# A minibinder for a RelE/ParE family toxin

The target was a type II toxin-antitoxin system RelE/ParE family toxin from Bradyrhizobium.

Target sequence: MRPKLKSRRLGPNTACEYRYTLPALADLDSILTYISATSPQGAERVQRRIRDVIALLLVQPEIGLRTDDPDIRRLTTTPHPFLIFFEIGNQEIIIHAIRHGARDPGGMPCARDPV

Starting binder: MDYYKKIKNEKLREILMNIIADYALEIKDAEGDKEERKEIAKKGIKALKEEAKEYGVDDVSSIYDLLQYFKNVFKDYEDFKKAVELLIEELQ

In silico complex, binder last:
């Protein structure tokens, strides 16, 4: 569920809102459906983690790394290796995609994906 | 001076901030398990030091300043702030 609250101000270019594009909503639904098939509690934890990550982005979007597209940043989560692609829009954070990461096996034991 | 700009390499700064956010959220999710939280914090500090070293930054004070920035910026996120405080304790 998308939060509707305008609860905080971020630096000069941030707003207190966020939204998913339709492809990003489909990504989220696919991920949660897949996990929920074997672990409803696991799907709930992933959903909460994504919400927590977005809450941090609303305050400090620079926790996301720049990509080759100057409008798009990416953020990796652990221990659930998802890549969250987002844009800093006019007074909003726009989630463009959520991918199951192509993991770097040389990373953390918890399968953190830097890509 | 904005503390997070002491690390002048922008890519390194963003990578370290991502690592802090990730590990602090993992610590927060290990609520009620003090030993697990401490182990996560140790791994987080190790990851921060290793990444900084890849960029030729070997001083602990830059990592400390970045963690203090997170503590201050996220002060209203009580559980997240406490997770950042555990990272600071583990650094020292």
């Amino acid at each position: 569920m998308r939060p509707k609250l305008k609860s905080r101000r971020l630096g000069p270019n941030t707003a207190c809102e966020y939204r998913y594009t339709l492809p990003a909503l489909a990504d989220l639904d696919s991920i949660l459906t897949y996990i929920s098939a074997t672990s409803p509690q696991g799907a709930e934890r992933v959903q909460r983690r994504i919400r927590d990550v977005i809450a941090l982005l609303l305050v400090q979007p620079e926790i996301g790394l720049r990509t080759d597209d100057p409008d798009i940043r990416r953020l990796t989560t652990t221990p659930h290796p998802f890549l969250i692609f987002f844009e800093i829009g006019n007074q909003e954070i726009i989630i463009h995609a959520i991918r199951h990461g192509a993991r770097d096996p040389g990373g953390m034991p918890c399968a953190r994906d830097p890509v | 001076m904005d503390y997070y700009k002491k690390i002048k390499n922008e890519k390194l700064r963003e990578i370290l901030m991502n690592i802090i956010a990730d590990y602090a959220l993992e610590i927060k999710d290990a609520e009620g398990d003090k030993e697990e939280r401490k182990e996560i914090a140790k791994k987080g500090i190790k990851a921060l030091k290793e990444e900084a070293k890849e960029y030729g930054v070997d001083d602990v004070s830059s990592i400390y300043d970045l963690l203090q920035y997170f503590k201050n910026v996220f002060k209203d996120y009580e559980d997240f702030k406490k997770a950042v405080e555990l990272l600071i304790e583990e650094l020292q």

All structures and binding outcomes below were predicted by computation, and none was measured.

## The target's T76–T78 and A55–Q60 segments

The first mutant combined D22N in helix 1 with F74Y in helix 3, and the short version was likely better binding. N22 kept the aspartate's packing on target T77 and T78 and added hydrogen bonds to the backbone of T76 and T78. Y74 gave up target Q60 but hydrogen-bonded to the L56 backbone. Binder R13 also gained a salt bridge to target E62. Both new side chains supplied hydrogen-bond donors, though neither could be credited alone. This mutant became the current lead.

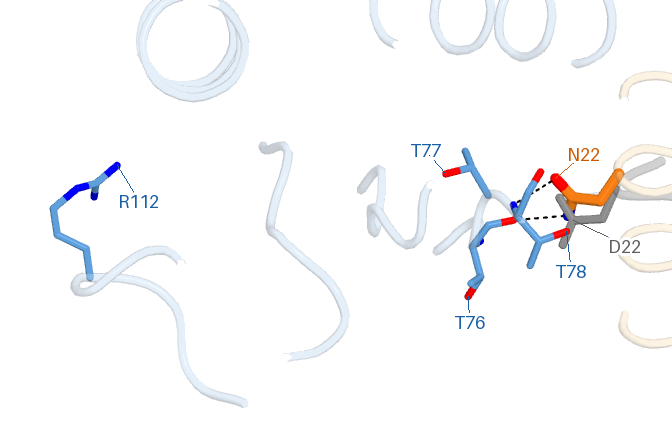
D22N near target T76, T77 and T78, with the old side chain gray, the new one orange and target residues blue. Each close-up shows one of several predicted models, with close polar atoms joined by dashes; the text follows the consensus of the predictions, so the two can differ.

For Y77V, in a binder loop, the predicted effect on binding was unfavorable. Tyrosine had rested on target L56, whereas the shorter valine made no lasting contact. Lost packing was a possible cause.

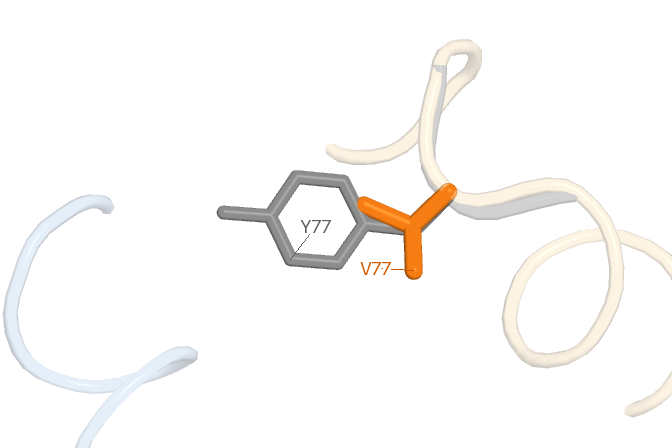
Y77V, with the old binder overlaid on the new pose and no target residue near enough to draw.

Given I15E and V73I, the binder was expected to bind about as well as the current lead. E15 lay against target L65, as isoleucine had. In helix 3, V73 had only grazed target V59, while I73 reached V59 and Q60, without evident benefit.

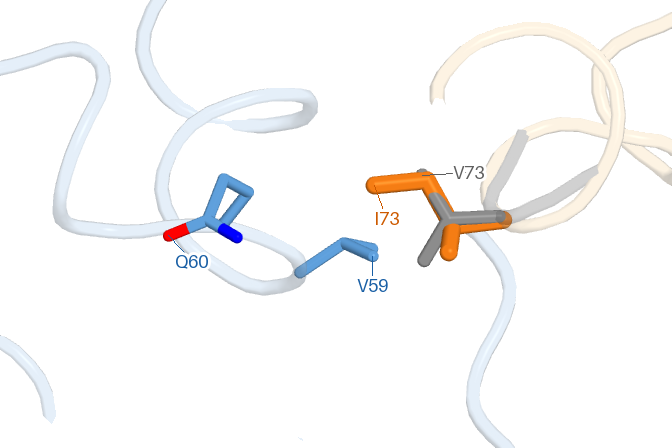
V73I beside target V59 and Q60, with the old binder overlaid on the new pose.

## The middle of helix 1

Edited by N18A and Y77D, the binder was predicted to bind about as strongly. Alanine lost the asparagine's hydrogen bonds to the backbone of target I63 and T76, D77 lost contact with target L56, and binder R13 and K28 lost their salt bridges. The contacts did not explain this tolerance, which also cast doubt on lost packing as the whole explanation for Y77V.

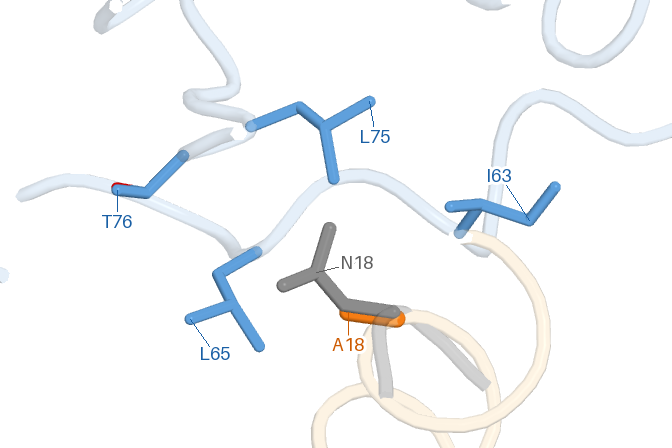
N18A among target I63, L65, L75 and T76.

In this binder, L25I reduced predicted binding. Both isomers packed against target R49, D52, V53 and L56, although the R13 bridge to target E62 disappeared. Isoleucine branches closer to the backbone, so it may have fitted this site or the helix less well.

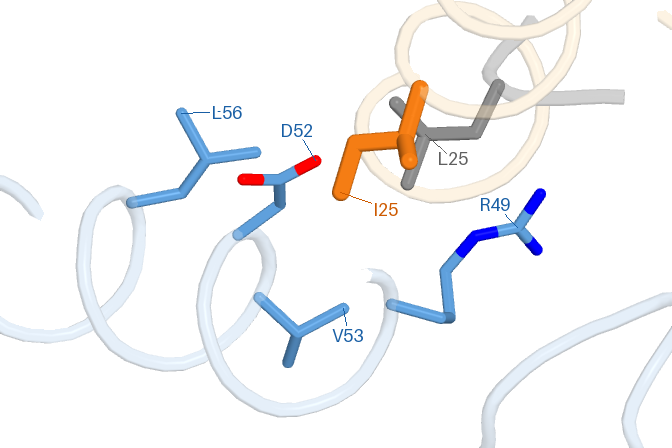
L25I against target R49, D52, V53 and L56.

The short version for Y4F with A21L was likely worse binding. Y4, in a loop, had brushed target Q60 and E62, and F4 made no consistent contact. L21 added target L56 to the alanine's contact with I63, but binder I15 lost target L65, M17 lost Q60, and R13 lost E62. The larger leucine may have displaced helix 1, though its effect was not isolated.

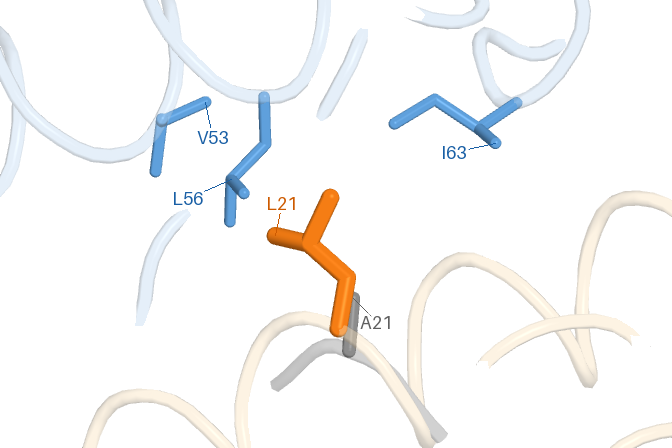
A21L near target V53, L56 and I63.

For N18Q, the predicted effect was favorable. Glutamine kept both backbone hydrogen bonds, to target I63 and T76, and packed on I63 and L75 instead of L65. Its extra methylene probably let the amide reach the same partners while fitting the nonpolar surface better. The R13 bridge vanished here too, so it seemed dispensable. N18Q joined D22N and F74Y in the current lead.

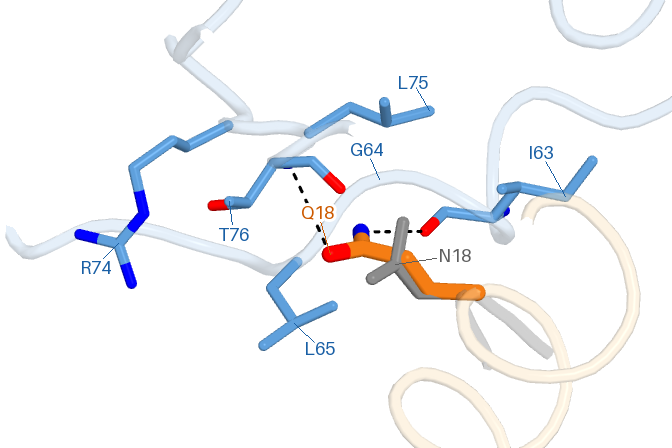
N18Q beside target I63, L65, L75 and T76.

## Around target L56, and binder helix 2

Given Y77M, the binder was expected to bind much as before. In the current lead, Y77 touched target L10, A55 and L56. Methionine retained the last two, suggesting that a flexible nonpolar chain could replace the ring.

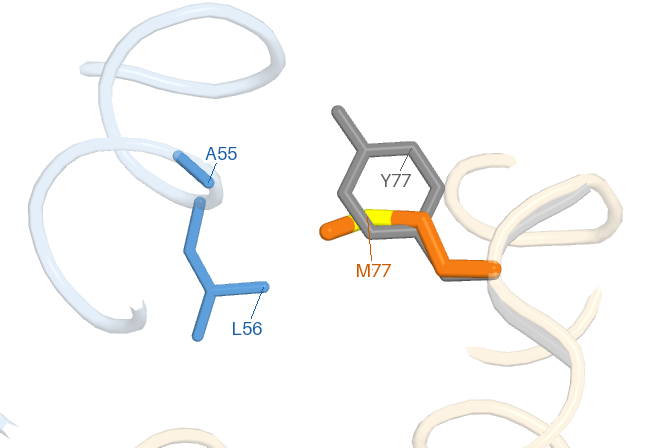
Y77M near target A55 and L56, with the old binder overlaid on the new pose.

Edited by L25I and Y77M together, the binder was predicted to bind less strongly. I25 kept the leucine's four partners, M77 again missed target L10, and binder E14 stopped packing on target E62. Since Y77M alone had been neutral, L25I was the likely cause.

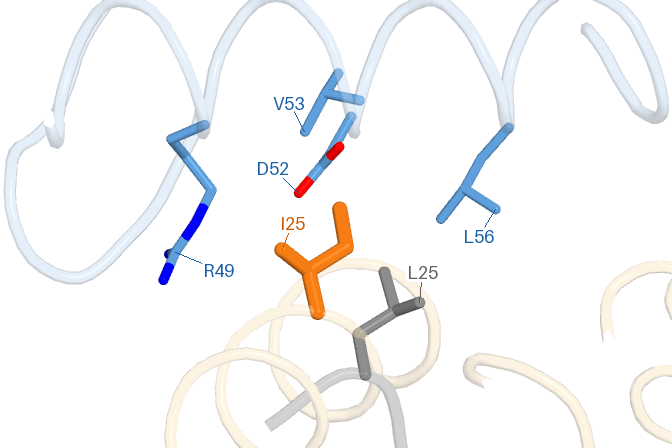
L25I, from the mutant with Y77M, against target R49, D52, V53 and L56.

E51K, in helix 2, sharply reduced predicted binding. Neither side chain made a stable target contact, yet binder Q18 lost both hydrogen bonds to the target backbone. The charge reversal may have acted indirectly, through the binder's fold or its attraction to an arginine-rich target, but the contacts did not reveal how.

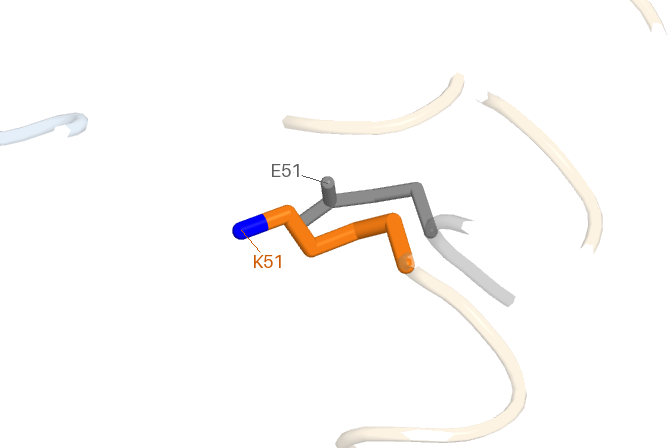
E51K, with no target residue near enough to draw.

## Along helices 1 and 3

The short version for K11R with I15E was likely little change. K11 had made no regular contact, whereas R11 packed on target L65 and hydrogen-bonded to the R66 backbone. It also came near the positive charge of target R74, which may have offset those gains. E15 kept the contact with target L65, and binder E14 shifted its packing from E62 to L65.

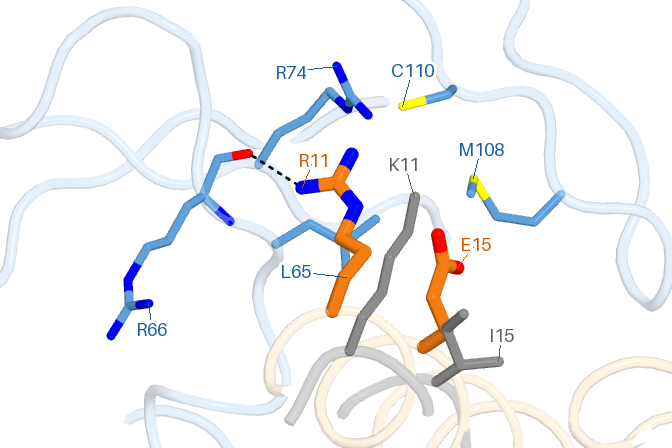
K11R and I15E near target L65, R66 and R74.

For L25D, the predicted effect was strongly unfavorable. The binder adopted a different pose, in which D25 left the leucine's site for a salt bridge with target R74 and a hydrogen bond to T76. A carboxylate was presumably unsuited to nonpolar target V53 and L56 and to the nearby negative charge of D52.

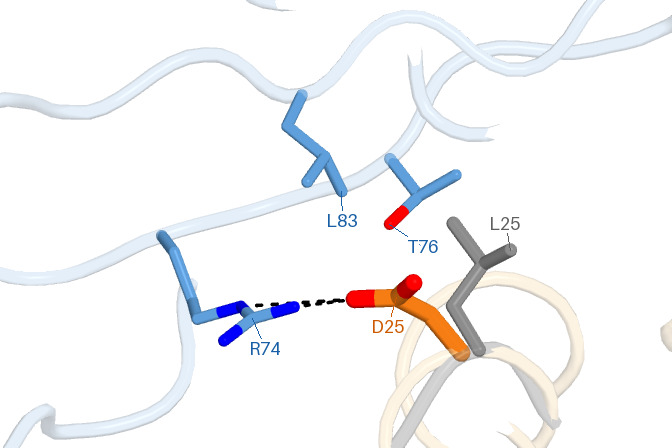
L25D near target R74, T76 and L83, with the old binder overlaid on the new pose.

Given V73I alone, the binder was expected to bind essentially no differently. The added carbon extended the contact from target V59 to Q60, but this patch appeared to accept either side chain.

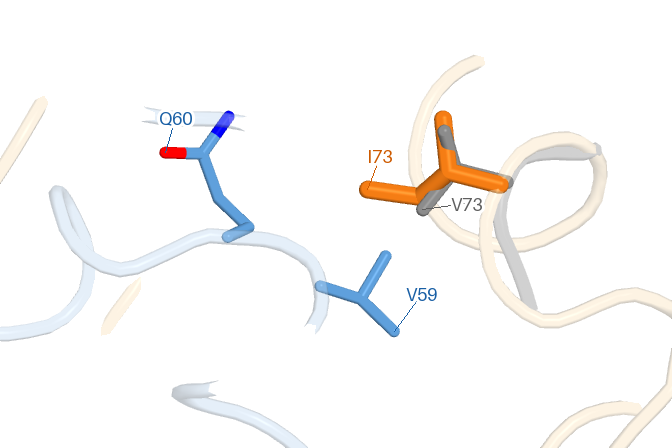
V73I beside target V59 and Q60.

Edited by E14W and L25W, the binder was predicted to bind far less strongly. No reliable pose emerged, so new contacts could not be assigned. One tryptophan removed a charge that had paired with target R66 and R73, and the other may have overfilled the leucine's site. Either could have been responsible.

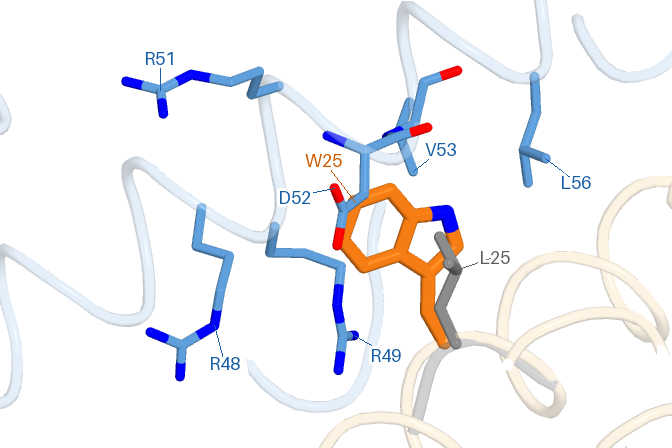
L25W overlaid on the earlier design's pose, near target R49, D52, V53 and L56.

In this binder, I15E with L25I reduced predicted binding. Both positions kept their target partners, while binder E14 lost its packing on target E62. I15E had appeared in two neutral mutants, so the evidence again pointed to L25I.

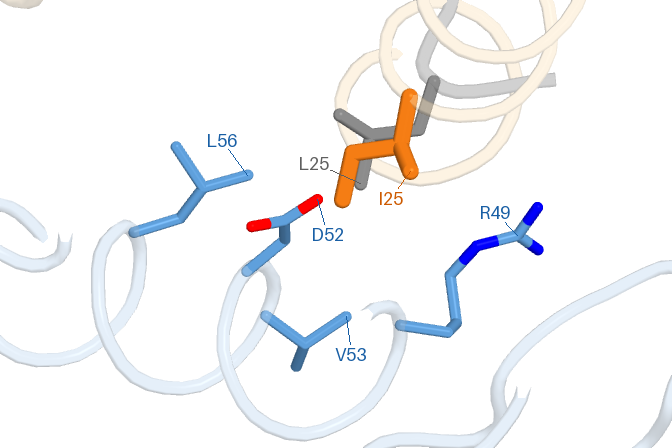
L25I, from the mutant with I15E, against target R49, D52, V53 and L56.

The short version for L25I with V73I was likely worse binding. I25 touched the same residues as leucine, and I73 again added target Q60. That extra contact did not compensate for the apparently poorer shape at position 25.

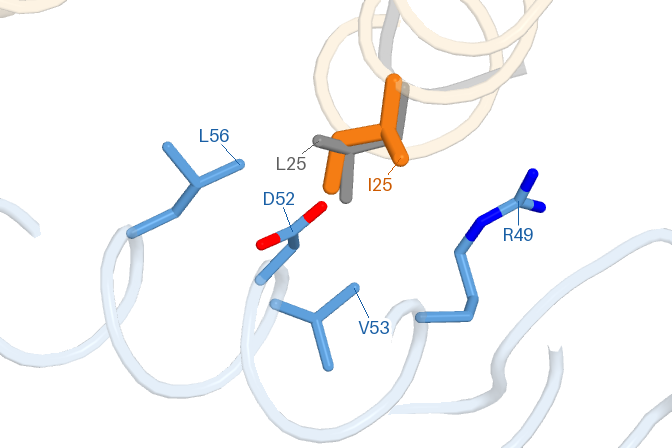
L25I, from the mutant with V73I, against target R49, D52, V53 and L56.

## Facing target R66

For E14F, the predicted effect was strongly unfavorable. The ring packed on target E62, L65 and R66 but could not replace the glutamate's salt bridges to R66 and R73. Charge pairing seemed to matter much more here than nonpolar contact.

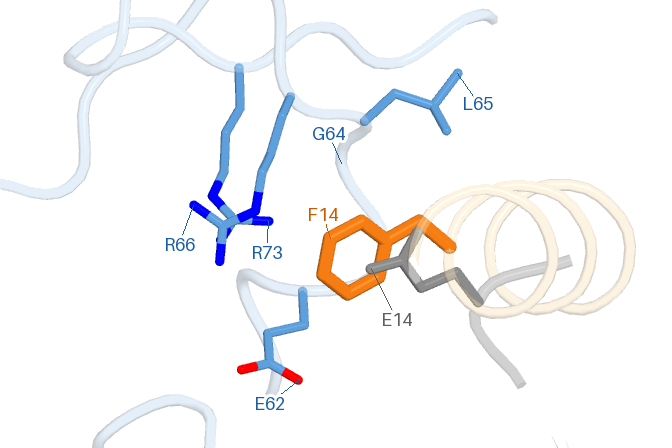
E14F among target E62, L65, R66 and R73.

Given E10D, the binder was expected to bind about equally well. The shorter aspartate lost the salt bridge to target R66 and scarcely reached it. That bridge was probably secondary, perhaps because binder E14 also engaged R66.

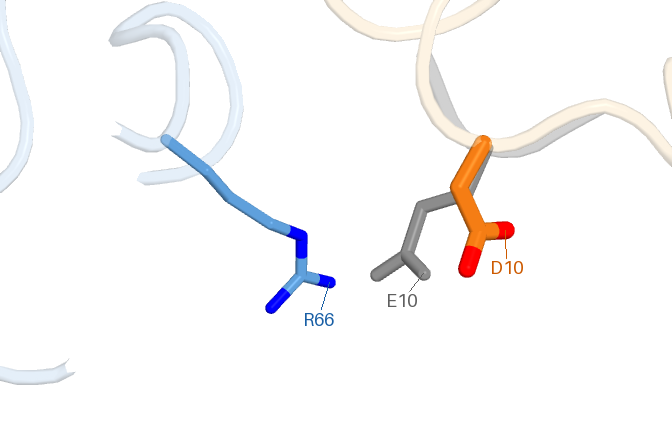
E10D beside target R66.

## What the target wanted from a binder

The best design carried N18Q, D22N and F74Y. It had a confidently modelled interface and was predicted to bind far better than the starting binder.

Final binder: MDYYKKIKNEKLREILMQIIANYALEIKDAEGDKEERKEIAKKGIKALKEEAKEYGVDDVSSIYDLLQYFKNVYKDYEDFKKAVELLIEELQ

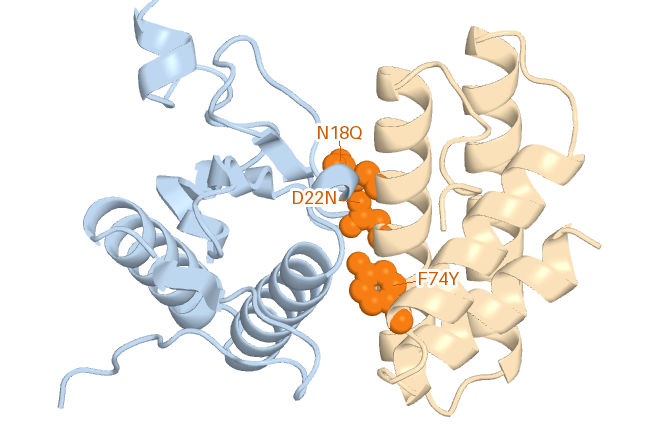
The final complex, with the target pale blue, the binder pale orange and the substituted side chains as orange spheres.

The predictions favored an interface carried mainly by helix 1, with glutamate at binder position 14 to pair with target R66 and R73, and leucine at 25 against target V53 and L56. They also favored hydrogen bonds to the target backbone, from Q18 to I63 and T76, from N22 to T76 and T78, and from Y74 to L56, although the last two substitutions were tested only together.

Binder positions 10, 11, 15 and 73 tolerated the substitutions tried, and position 77 accepted tyrosine or methionine. The predictions argued against aromatic residues at 14, isoleucine or aspartate at 25, valine at 77 and lysine at 51. Extra bulk at 21 or 25 was also suspect, though seen only in paired substitutions. Overall, suitable charge and shape counted for more than simply touching additional target residues.